# A nanobody against a ubiquitin-like domain-containing protein from Lymnaeoidea

Target sequence: MMSGDAVRYCRIEFHCQINQRTISLHQADCGTLTRIMNLKKDLENVFGLPPDQQEWYIREIQLHNEQNLQYYGIKDNSGNRNPFKIFVKNR

Starting nanobody, numbered sequentially along the chain: QVQLQESGGGLVQPGGSLRLSCAASGFISDYYIMRWYRQAPGEEREFVAFIMLAYNLTNYADSVKGRFTISRDNGKNTLYLQMNSLKPEDTAVYFCVASTRSGNKSWGQGTQVTVSS

All structures and effects described here were computed, by comparing predicted complexes, rather than measured.

## The CDR1 and CDR2 loops

When introduced into the starting binder, Y32K in CDR1 and F50Y in CDR2 were predicted to improve binding. Y32 had rested against D42 in the target's helix and hydrogen-bonded to its backbone, whereas K32 found no stable partner. The binder's R101 also lost its salt bridge to D42, and Y50 only grazed target V46. These contacts did not explain the gain, but the design became the baseline, the best so far, on which the next swaps were made.

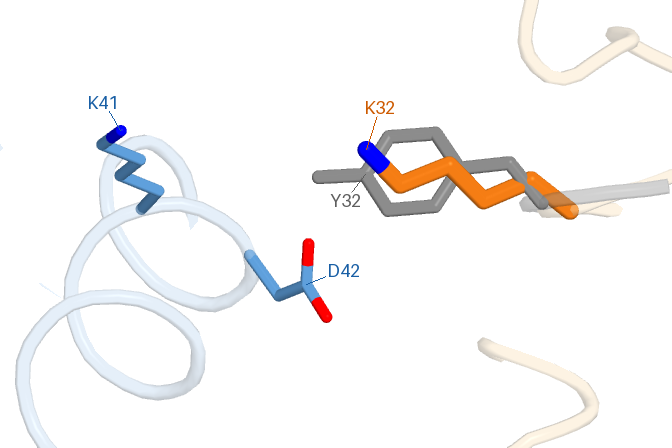
Y32K beside target K41 and D42, with the old side chain in gray, the new one in orange and target residues in blue. Each close-up shows one of several predicted models, with close polar atoms joined by dashes; the description keeps to bonds found in a majority of the models.

For F27L in CDR1 with M52K and Y55V in CDR2, predicted binding moved upward. L27 reached target D5. Where M52 had only brushed the helix, K52 lay against D42 and hydrogen-bonded to its backbone, placing a positive charge near an acidic residue. V55 kept the tyrosine's packing on target D42 and L43 but gave up its other contacts.

The binder also shifted. Its N56 lost a hydrogen bond to target R11, and its L57 loosened from A28 and V46. In exchange, the backbones of binder L53 and A54 bonded to target Y9 and G31, respectively. The smaller valine may have allowed this new seating. All three swaps were kept.

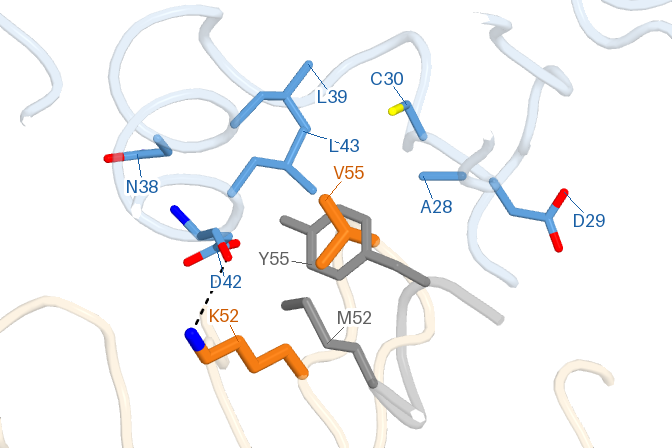
Y55V and M52K with target A28, D29, C30, L39, D42 and L43.

The binder with L27F, K52N and V55Y was predicted to underperform the baseline by a wide margin. It had no reliable placement, so the former contacts with target D5, D42 and L43 could not be followed. This sequence differed from the one kept after the first design only in having asparagine instead of methionine at 52, which suggested that a short polar side chain served poorly there.

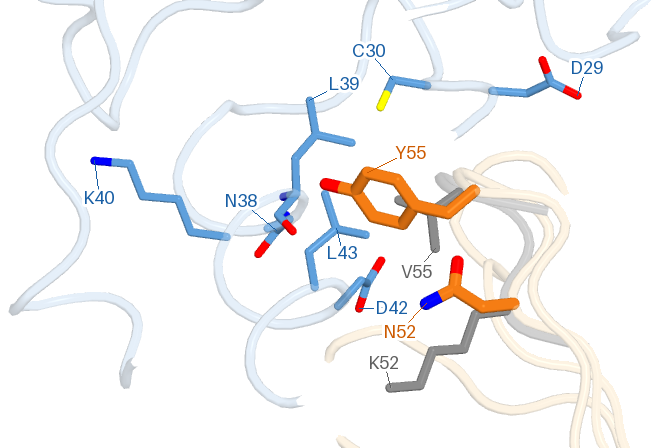
V55Y and K52N laid onto the earlier pose, near target D29, C30, L39, D42 and L43.

## CDR2 positions 54 to 57 and their partners

Once the K32N and A54F variant was considered, binding was expected to increase relative to the baseline. K32 had by then made only slight contact with target D42, whereas N32 hydrogen-bonded to it, as an amide readily does with a carboxylate. F54 preserved alanine's backbone bond to target G31 and its packing on T34, while the ring extended to the nonpolar V7. Either swap could have helped, and both were carried forward.

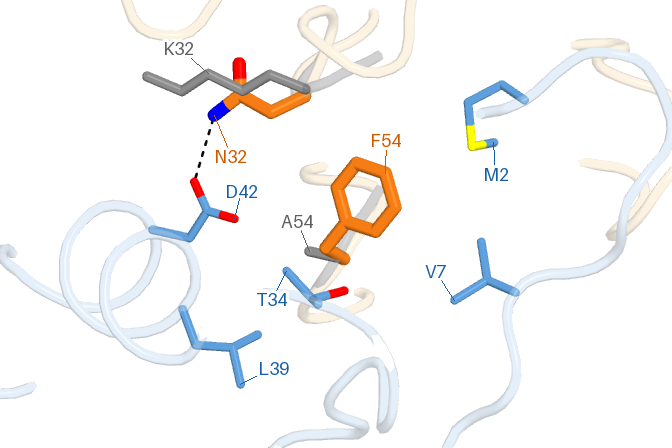
A54F and K32N with target V7, T34, L39 and D42.

The variant carrying L27F, F54Y and V55D showed a large loss of predicted affinity, and its orientation was uncertain. Binder L27 had only skimmed target M1, but F54 and V55 had packed on V7, T34, D42 and L43. An aspartate at 55 would plausibly be repelled by D42 and poorly accommodated by L43, though its effect could not be separated from the others.

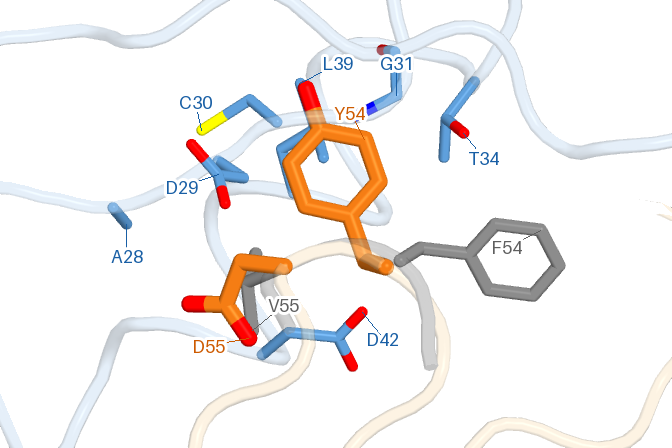
F54Y and V55D laid onto the earlier pose, near target D29, G31, T34, L39 and D42.

Introducing N56P and L57G was predicted to impair binding severely, with no dependable complex emerging. N56 had packed on target Y9 and D29 and hydrogen-bonded to D29, while L57 had lightly touched Q27, A28, L43 and V46. Proline cannot donate a hydrogen bond and restricts the backbone, whereas glycine loosens it, so the pair may have distorted CDR2.

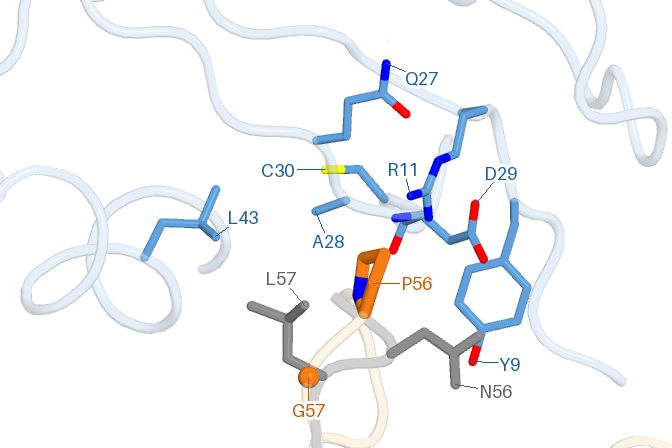
N56P and L57G laid onto the earlier pose, near target Y9, Q27, A28, D29 and L43.

## CDR3 and the neighboring loops

With G26D, L53I and R101Y, the predicted direction of binding was upward. Position 26 stayed clear of the target, and I53 retained the backbone bond to target Y9. The visible change lay in CDR3, where R101 had been touching target N38 and had regained its salt bridge to D42. Y101 packed along N38, K41 and D42 and hydrogen-bonded to D42. A neutral ring may suit this mixed-charge surface better than a cation beside K41, although the swap was not tested alone. This design became the baseline.

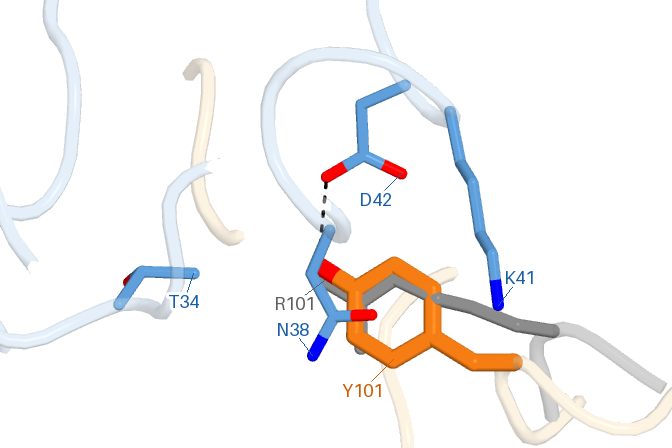
R101Y with target T34, N38, K41 and D42.

The binder with K52N, V55N and N56H was expected to fall far short of the baseline, and it could not be placed with confidence. The swaps altered the lysine on target D42, the valine on D42 and L43, and the asparagine bonded to D29. Lost charge and nonpolar packing were plausible causes, but no single swap could be blamed.

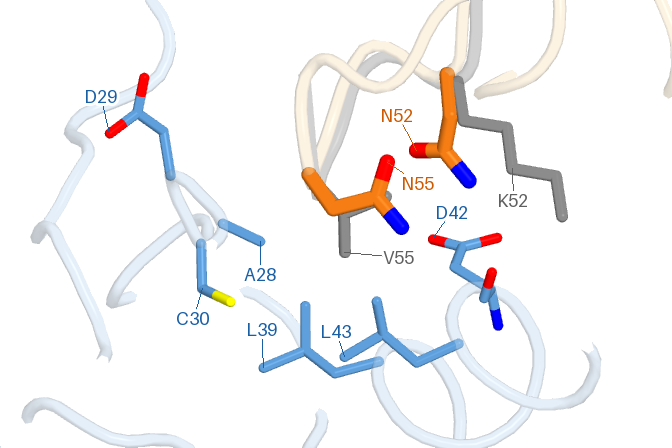
V55N and K52N laid onto the earlier pose, near target D29, L39, D42 and L43.

Once L27M, V55K and L57P were in place, binding was expected to decrease sharply, again without a trustworthy structure. L27 had been resting on target S3, and L57 had grazed Q27, L43 and V46. Lysine at 55 might have complemented D42, but it also brought a long, charged chain to the nonpolar L43. The proline could equally have disturbed the loop.

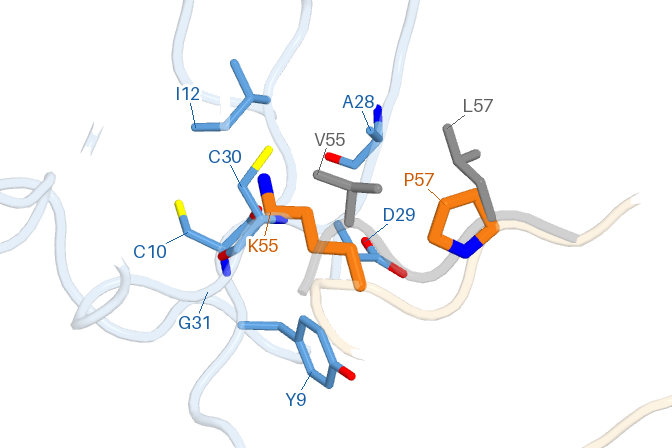
V55K and L57P laid onto the earlier pose, near target Y9, A28, D29, C30 and G31.

The S29N, I53V and F54A variant brought a loss of predicted affinity. The binder's residue 29 traded a faint contact with target M2 for a hydrogen bond to the D5 backbone, and V53 still bonded to Y9. A54 kept target G31 and T34 but no longer reached V7, and the bond from binder N32 to D42 disappeared. These losses apparently outweighed the new bond.

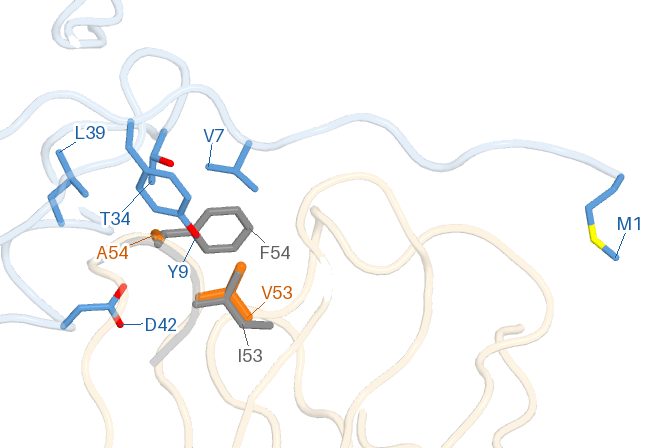
F54A and I53V with target V7, Y9, T34, L39 and D42.

When introduced together, N56D and Y101V were predicted to weaken binding greatly, and the binding geometry was left unresolved. Aspartate at 56 would face target D29, replacing a hydrogen bond with like charges. Valine at 101 lacked both the hydroxyl and the reach of the tyrosine that had spanned target N38, K41 and D42. Either change could have accounted for the result.

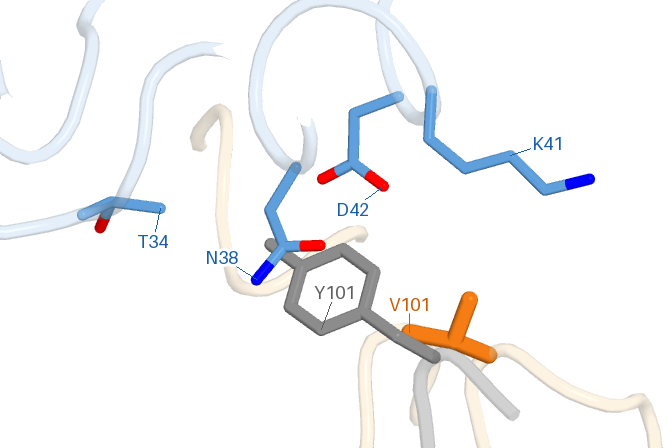
Y101V with target T34, N38, K41 and D42.

## The target's N-terminal loop and helix

For L27Y, N32Y and L57V, predicted binding turned steeply downward. Y27 packed on target D5 instead of S3, and V57 made only glancing contacts, with A28 and L43. Y32 merely brushed D42, to which N32 had hydrogen-bonded. Tyrosine at 32 had bonded to the D42 backbone in the starting pose, so its fit probably depended on how the binder was seated.

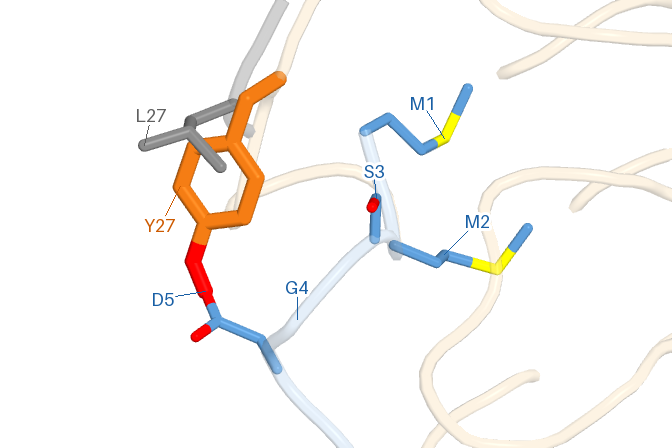
L27Y beside target M1, M2, S3, G4 and D5.

The binder with I28V, F54Y and Y101G was predicted to underperform the baseline badly, and no credible arrangement was found. I28 had made no lasting contact with the target. Glycine at 101 removed the side chain that had covered target N38, K41 and D42, while Y54 added a hydroxyl to the ring that had packed on V7 and T34. These two swaps were the likelier causes.

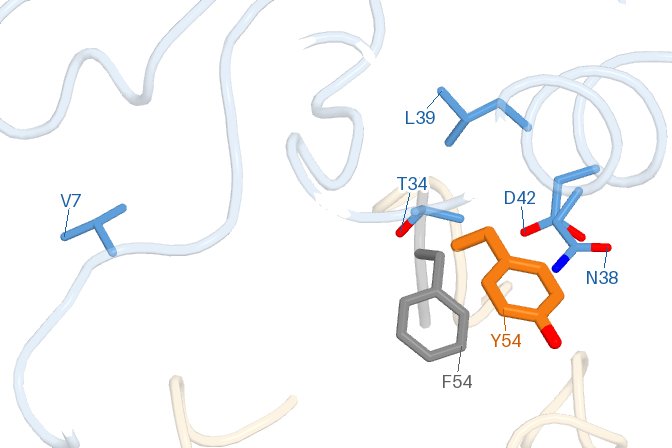
F54Y with target V7, T34, N38, L39 and D42.

With K52R and Y101R considered together, binding was expected to drop far below the baseline, and the binder's position was uncertain. Both original residues had packed on and hydrogen-bonded to target D42. Because earlier baselines had tolerated R101, suspicion fell on the bulkier R52 or on crowding two arginines around one aspartate. Positive charge alone did not appear sufficient.

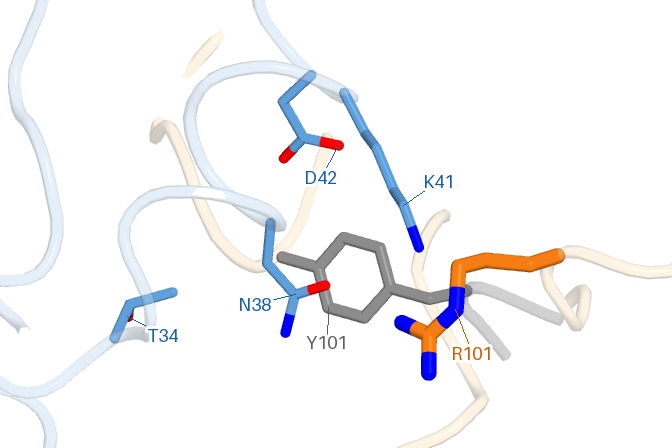
Y101R with target T34, N38, K41 and D42.

The variant combining M34L, F54M and L57V gave a loss of predicted affinity. Binder position 34 stayed out of contact, and M54 reproduced the phenylalanine's contacts with target V7, T34 and G31. V57 lost leucine's light contacts with target Q27, L43 and V46. A flexible methionine may pack less well than a ring, but the contacts explained little of the decline.

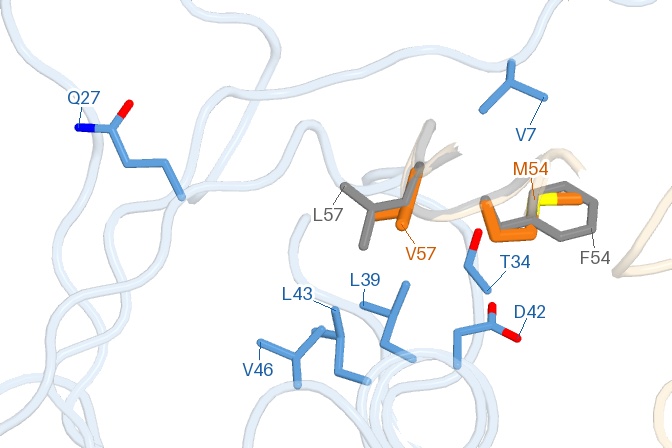
F54M and L57V with target V7, Q27, T34, L43 and V46.

Introduced into the baseline, I53T and F54Y were predicted to impair binding heavily. The backbone bonds to target Y9 and G31 survived, but the binder shifted. Y54 left V7 and lay against T34, N38, L39 and D42. It and V55 each formed a backbone bond to D42, and V55 gained packing on target C30 and L39. Meanwhile, binder N32 and N56 lost their bonds to D42 and D29, and Y101 left N38. The new contacts apparently did not compensate for those displaced.

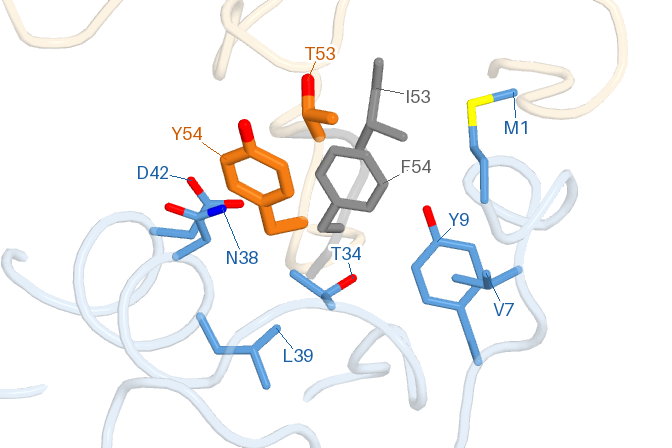
F54Y and I53T with target V7, Y9, T34, N38, L39 and D42.

## The whole interface

The best design overall was the seventh, which differed from the start by G26D, F27L, Y32N, F50Y, M52K, L53I, A54F, Y55V and R101Y. Its interface was modelled with confidence, and its predicted binding was far better than that of the starting nanobody.

Final sequence: QVQLQESGGGLVQPGGSLRLSCAASDLISDYNIMRWYRQAPGEEREFVAYIKIFVNLTNYADSVKGRFTISRDNGKNTLYLQMNSLKPEDTAVYFCVASTYSGNKSWGQGTQVTVSS

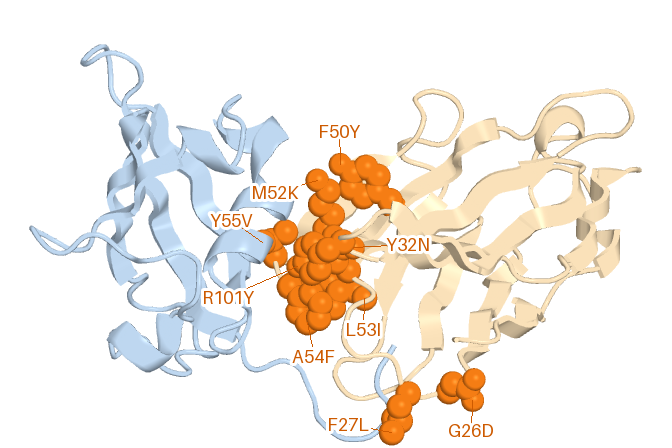
The final complex, with the target in pale blue, the binder in pale orange and side chains that differ from the start as orange spheres.

The predictions favored surrounding target D42 with complementary binder side chains: a small amide at 32, lysine at 52, a compact nonpolar residue at 55 that also met L43, and tyrosine at 101 spanning N38 and K41. Nearby, they favored phenylalanine at 54 against target V7 and T34, backbone bonds from 53 and 54 to Y9 and G31, and a neutral hydrogen-bond donor at 56 facing D29. Binder L27 and framework N77 packed on target S3, framework N74 met A6 and V7, and framework R72 bonded to Y9.

The predictions disfavored designs with asparagine or arginine at 52, tyrosine at 54, polar or charged replacements for V55, aspartate at 56, proline or glycine at the end of CDR2, or a small residue at 101. Because every swap was made alongside others, these preferences were inferred from combinations and remain tentative for any single position.